# Fitting a nanobody to a DUF2283 protein

How can a binder cover a surface where charged and greasy side chains lie side by side? The target, a DUF2283 domain-containing protein from Methanobacterium, presents strands and loops bearing carboxylates, tyrosines and isoleucines. Burying the hydrophobic groups is generally favorable, but burying a charge without a partner is costly.

Target: MVVKEFEIKEHYDPIADSLYIRIIDDYEYLESIDLGENVILDFDKNHVPVALEIVDASRKLNVNPFSLKRIVEVTMQIRIKEETIKLHANLSVPVHNKQLKKPVDITAVNDVDIPQIQTNFATA

Starting nanobody: EVQLVESGGGQVETGGSLRLSCQASGSIFSRLNFAWFRQRPGKEREFVATISHSRRGTTYGSSVKGRFTISRDNAKSTVYLQMNSLKPEDTAVYYCYASYFELKSWGQGTQVTVSS

Folding the sequences together gives this model.
């Protein structure tokens, strides 16, 4: 299993209610796959996961837009196997004087012919 | 930089239909998320519909759900808003909005007027 590590950045657009997460490094976009549950995964030309978007994010995550604009930390793990794509992410948002962790867990069917890979992502 | 040009607005009777178009300039169309907003007379701009670059991420405002449909044609670099069963309260200036990460752009708007 190939394992890659990336540093990421996030951006929440309250107008579109979209939460974007991408690697810090430049990449050449190839395609997106809809994983369901309001999550879209972007791949580069080498079929490496490089970005993710959560649409309707405040409703999907049950987090108000104020907190989504103030995300403190994101960790994410994407594992692509022959038959499945699994995503696990944690978003840390401030609430009062504490951090609330919001998990995102998705298992989707891998019906595309892409290489098996595990990618780990974290904000700096 | 992305420039957005709306078209298809006009006057229509209650119960009628209109299709708005938003033509996007630039080579990044397929990576953009789009939304339609409207500003009714005397009101703040309000959300109408959004479509993600994957075409599957669509959301509608409660007042238009079931009557309006957002779609996109990447080959024509165009986003559409099909408006059916129009009501006088749908009278507004409709704006196209595009975004990707930190990139954001608004169109100039197109007027829709629904008469009784």

All structures and outcomes here are computed predictions, not measurements. Numbering is sequential along each chain, not by an antibody scheme. Every replacement is in the binder, and each mutant is compared with the parent sequence, the best design so far.

## p.Ser54Asn, p.Ser99Arg and p.Phe101Leu

Introduced into the binder, these replacements severely compromise predicted affinity. In the parent, Ser54 (CDR2) touches target Ile40. In CDR3, Ser99 hydrogen-bonds to target Asp13 and Tyr20, while Phe101 lies against Tyr20, Arg22 and the Lys9–His11 stretch. The mutant cannot be placed reliably, so the cause is unresolved.

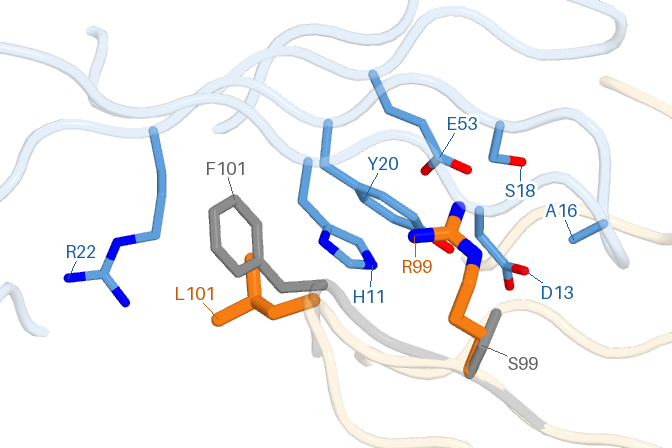
p.Phe101Leu and p.Ser99Arg laid onto the parent's pose near target His11, Asp13 and Tyr20, with old side chains gray, new ones orange and target residues blue. These views use one predicted model apiece and draw its polar contacts as dashes; the text follows the consensus of the predictions, so the two can differ.

## p.Thr59Asn, p.Phe101Ile and p.Glu102Arg

Following these replacements, the target is expected to be bound far worse. Binder Thr59 only grazes target Asp56, but Phe101 makes broad contact and Glu102 rests on target His11. No dependable complex emerges; losing the ring or reversing the charge could be responsible.

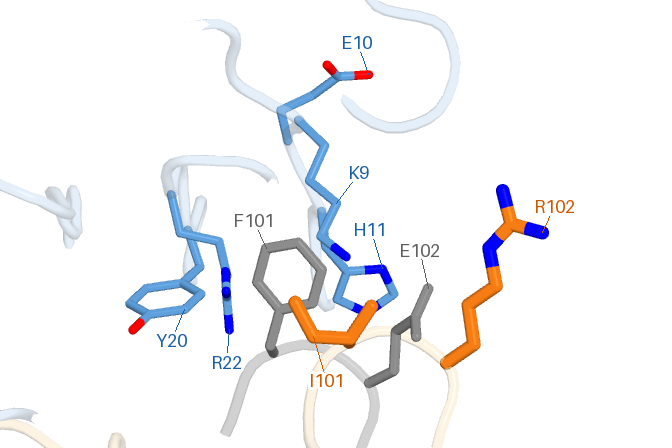
p.Phe101Ile and p.Glu102Arg with target Lys9, His11, Tyr20 and Arg22.

## p.Arg56Gly and p.Lys104Ala

With this pair applied, predicted binding is enhanced. Binder Arg56 (CDR2) and Lys104 (CDR3) originally touch target Asp34 and Asp13, respectively, without forming salt bridges; their successors make no lasting contact. Binder His53 gains packing on target Ile40, while Tyr100 loses its hydrogen bond to target Tyr27. Perhaps the long, flexible chains cost more to restrain than they return. This mutant becomes the parent sequence.

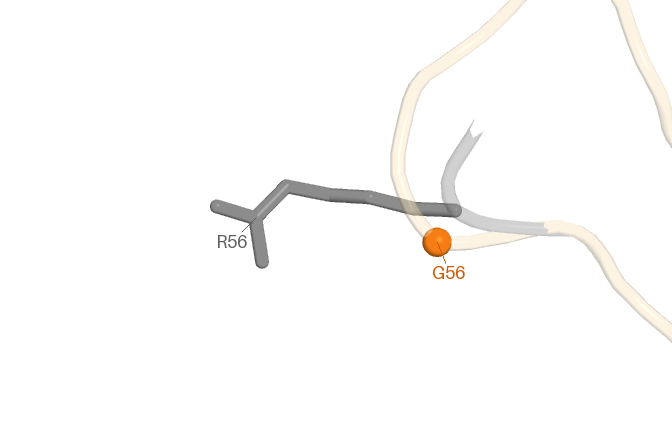
p.Arg56Gly, with the old binder laid onto the new pose and no target residue close enough to draw.

## p.Arg31Gly and p.Tyr100Phe

If we introduce these two, we see looser predicted binding. Binder Phe100 packs on target Tyr20, which the tyrosine only brushes, but Gly31 (CDR1) gives up arginine's contact with target Tyr29. Binder Ser99 also loses its bond to target Asp13. These losses may outweigh the gain.

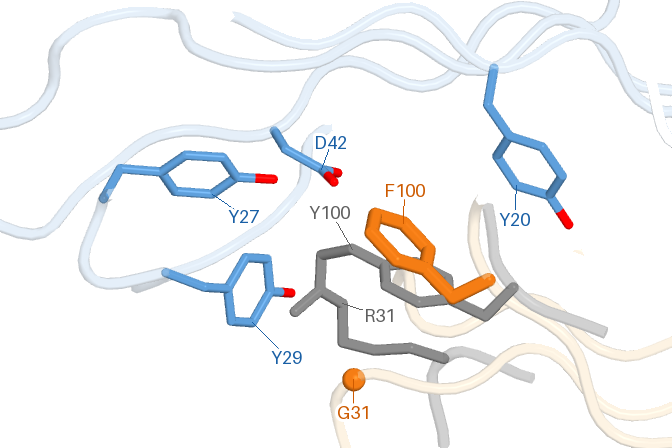
p.Tyr100Phe and p.Arg31Gly with target Tyr20, Tyr27, Tyr29 and Asp42.

## p.Tyr100Arg and p.Ala104Gly

This pair yields a binder predicted to be looser than the parent. Arg100 packs on target Tyr20 and forms a salt bridge with Asp42, while binder position 104 remains out of contact. Apart from binder Phe101 leaving target Ile21, the contacts offer little explanation.

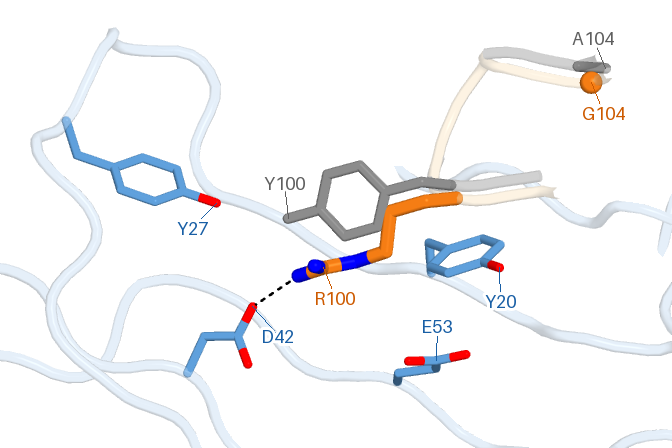
p.Tyr100Arg and p.Ala104Gly with target Tyr20, Tyr27 and Asp42.

## p.Ser99Gln

Introduced alone, p.Ser99Gln compromises predicted affinity. Glutamine trades serine's hydrogen bond to target Asp13 for one to Tyr20, and packs on Ala16 and Tyr20. Immobilizing a flexible polar chain may make this a poor exchange.

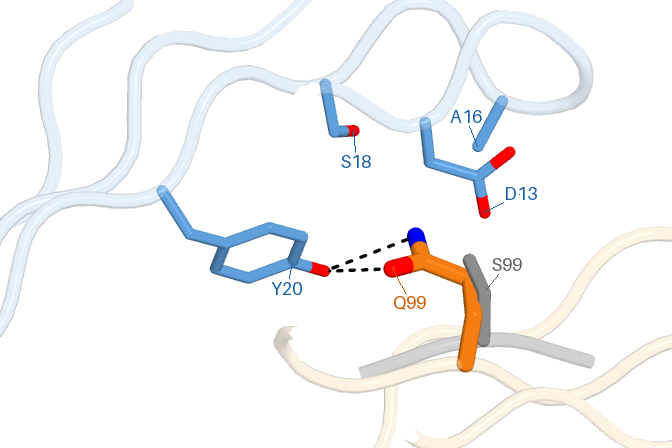
p.Ser99Gln with target Asp13, Ala16, Ser18 and Tyr20.

## p.Ser52Lys

Following p.Ser52Lys, the target is expected to be bound about as well as before. Serine in CDR2 scarcely reaches target Val55; lysine packs on it and hydrogen-bonds to the backbone of target Ala16. Desolvating the amine may cancel that gain. The parent is retained.

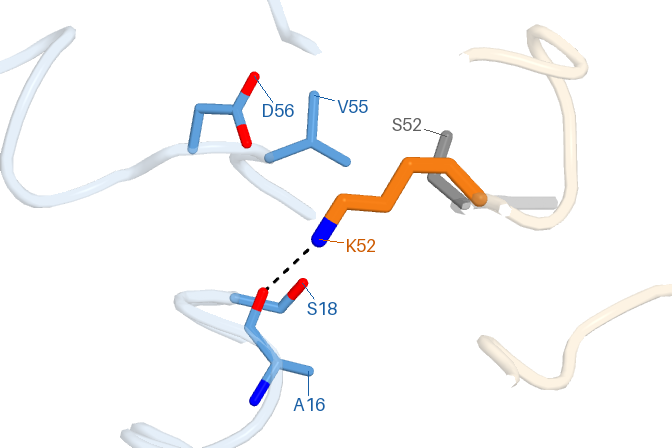
p.Ser52Lys with target Ala16, Val55 and Asp56.

## p.Arg31Ile

With p.Arg31Ile applied, predicted binding is maintained. Isoleucine packs on target Tyr29 just as arginine does, suggesting that this contact needs hydrocarbon more than charge. The parent again stays.

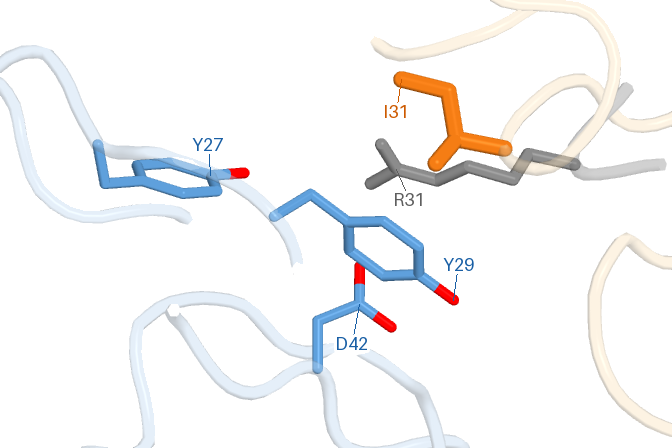
p.Arg31Ile with target Tyr27, Tyr29 and Asp42.

## p.Asn33Tyr and p.Tyr97Ile

If we make both replacements, we see much looser predicted binding. The parent's Asn33 (CDR1) hydrogen-bonds to target Ser18, Tyr20 and Glu53, while its Tyr97 (CDR3) bonds to target Asp13 and covers Ile15. The mutant's position is uncertain, but a bulky ring could crowd the first site, and isoleucine has no hydroxyl for the second.

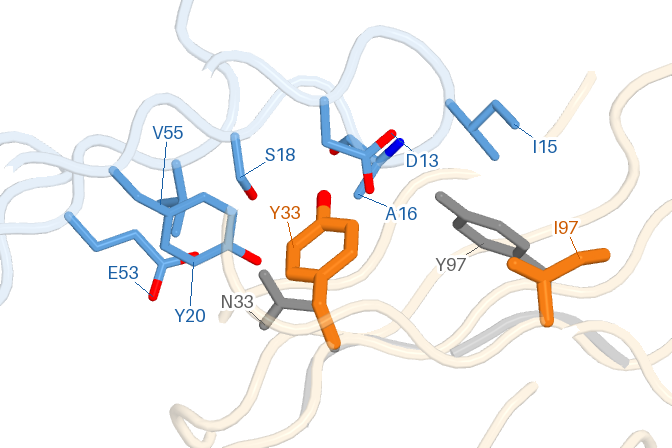
p.Asn33Tyr and p.Tyr97Ile laid onto the parent's pose near target Asp13, Ile15, Tyr20 and Glu53.

## p.Arg31Glu, p.Tyr100Val and p.Glu102Ile

This combination produces a far looser binder in the model. Glu31 and Ile102 keep their predecessors' contacts with target Tyr29 and His11, respectively, while Val100 loses tyrosine's light touch on the target. Such modest changes hardly explain the drop, although Glu31 may be repelled by the target's acidic groups.

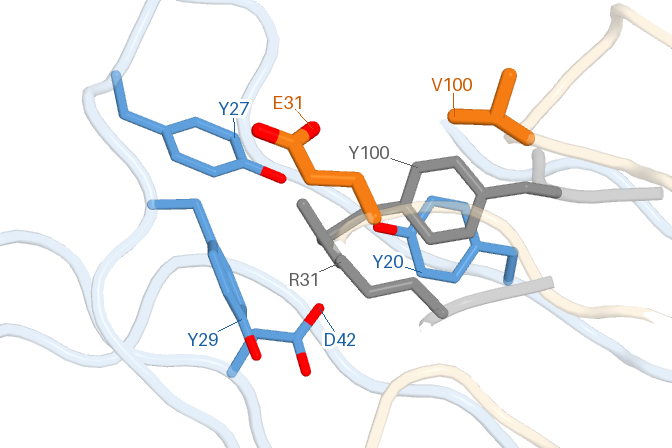
p.Arg31Glu and p.Tyr100Val with target Tyr20, Tyr29 and Asp42.

## p.Ser54Arg and p.Phe101Tyr

Introduced together, these replacements lower predicted affinity. Binder Tyr101 preserves packing on target Tyr20 and Arg22 and the backbone hydrogen bond to His11. Arg54, however, only skims target Ile40, where serine packs. Either that loss or the added hydroxyl could be costly.

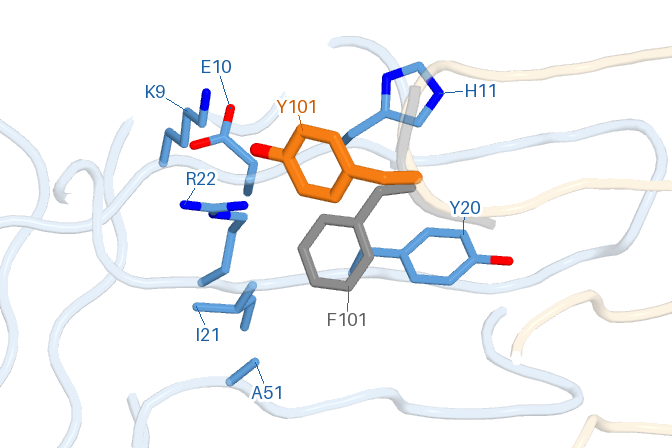
p.Phe101Tyr with target Lys9, His11, Tyr20 and Arg22.

## p.His53Trp

Following p.His53Trp, the target is expected to be bound about equally well. The larger CDR2 ring spreads over target Ser32, Ile33, Asp34 and Ile40 but surrenders histidine's hydrogen bond to target Glu53, which binder Arg31 now pairs with. Gains and losses apparently balance, and the parent stands.

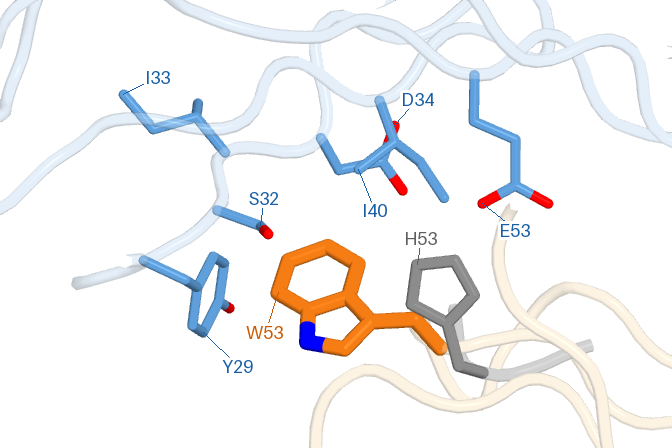
p.His53Trp with target Ser32, Asp34, Ile40 and Glu53.

## p.Arg31Val and p.Phe101Leu

With these applied, predicted binding is reduced. Binder Val31 still touches target Tyr29; Leu101 keeps target His11, Tyr20 and Arg22 but loses Ile21. Since isoleucine is tolerated at position 31, the missing aromatic ring is the likelier cause.

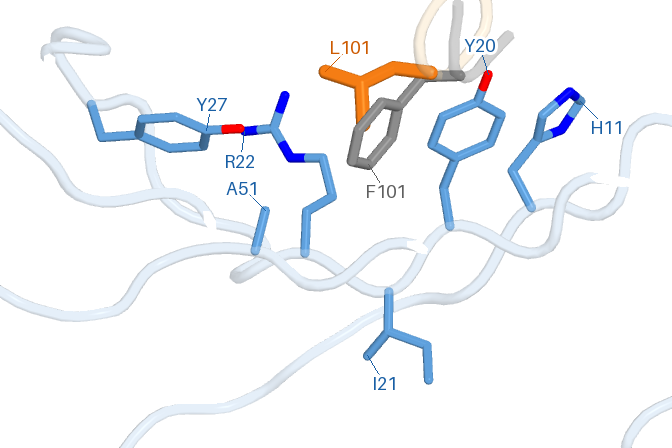
p.Phe101Leu with target His11, Tyr20, Ile21 and Arg22.

## p.Ser99Tyr

If we introduce p.Ser99Tyr, we see tighter predicted binding. Like glutamine, tyrosine forfeits the bond to target Asp13, but it lays a rigid ring against Ala16 and Ser18, plausibly burying surface at less entropic cost. Binder Tyr100 also settles onto target Tyr20. This mutant becomes the parent sequence.

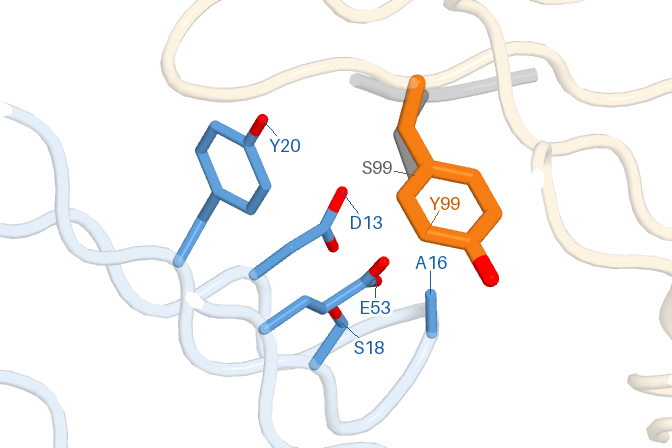
p.Ser99Tyr with target Asp13, Ala16, Ser18 and Tyr20.

## p.Ser52Arg and p.Tyr100Arg

The binder carrying both arginines is predicted to be looser than the parent. Arg52 packs on target Ile40 and Val55, where serine has little contact, and Arg100 keeps target Tyr20 while adding a salt bridge to Asp42. Binder Ser54, however, loses target Ile40, which may offset these gains.

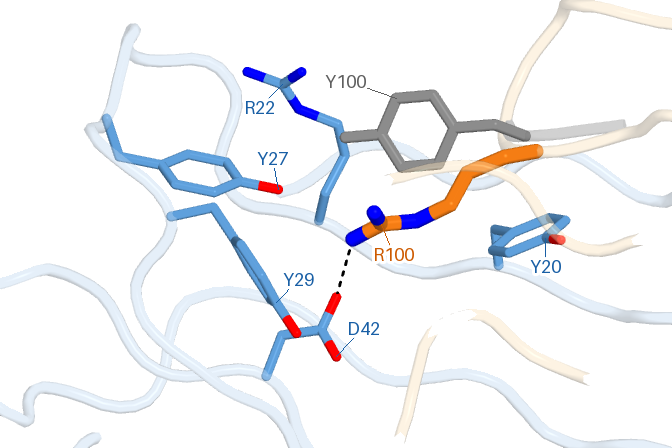
p.Tyr100Arg with target Tyr20, Arg22 and Asp42.

## p.Ser52Arg, p.Ser54Val and p.Tyr100Arg

Introduced together, these three improve predicted affinity. Arg52 packs on target Val55, Arg100 again engages target Tyr20 and Asp42, and Val54 covers target Ser32 as well as Ile40. Only valine distinguishes this mutant from the preceding one, so it earns the credit in this background, probably by matching hydrocarbon to Ile40. All three replacements are kept.

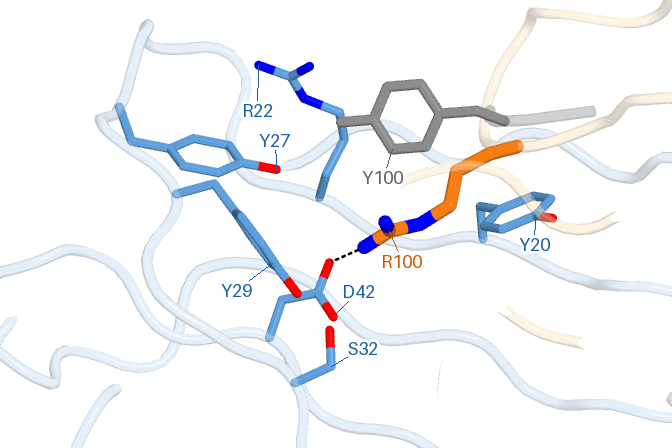
p.Tyr100Arg with target Tyr20, Arg22, Ser32 and Asp42.

## The resulting design

The best design combines p.Ser52Arg, p.Ser54Val, p.Arg56Gly, p.Ser99Tyr, p.Tyr100Arg and p.Lys104Ala. Its interface is confidently modelled, and it is predicted to bind far better than the starting nanobody.

Final sequence: EVQLVESGGGQVETGGSLRLSCQASGSIFSRLNFAWFRQRPGKEREFVATIRHVRGGTTYGSSVKGRFTISRDNAKSTVYLQMNSLKPEDTAVYYCYAYRFELASWGQGTQVTVSS

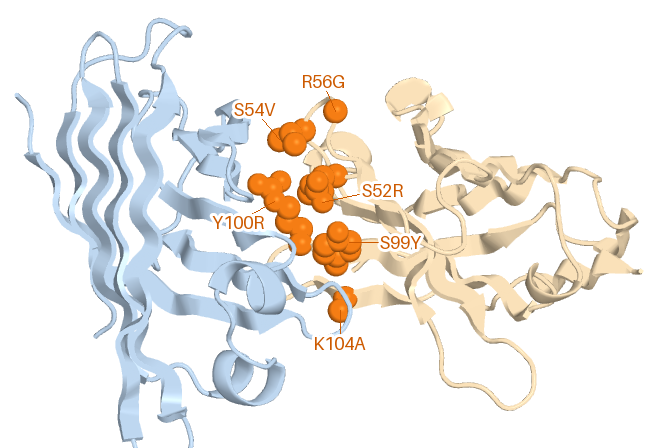
The final complex, with the target pale blue, the binder pale orange and side chains that differ from the start as orange spheres.

## What this target wants

The predictions favor an aromatic CDR3: Phe101 against target Tyr20 and Arg22, Tyr99 over target Ala16, and Tyr97 bonded to target Asp13. Tyr97 also joins framework Phe37 and Trp106 around target Ile15. Binder Asn33 supplies compact hydrogen bonding to target Tyr20 and Glu53, and Glu102 pairs with target Lys9.

Small side chains suffice at binder positions 56 and 104, while position 31 accepts arginine or isoleucine against target Tyr29, and position 53 histidine or tryptophan. Arg52 and Arg100 are favored only alongside Val54, which covers target Ile40.

The predictions discourage glutamine at binder position 99 and, less certainly because other replacements accompany them, substitutes for Phe101 or for the Asn33 and Tyr97 pair. An added salt bridge alone is no assurance of better predicted binding.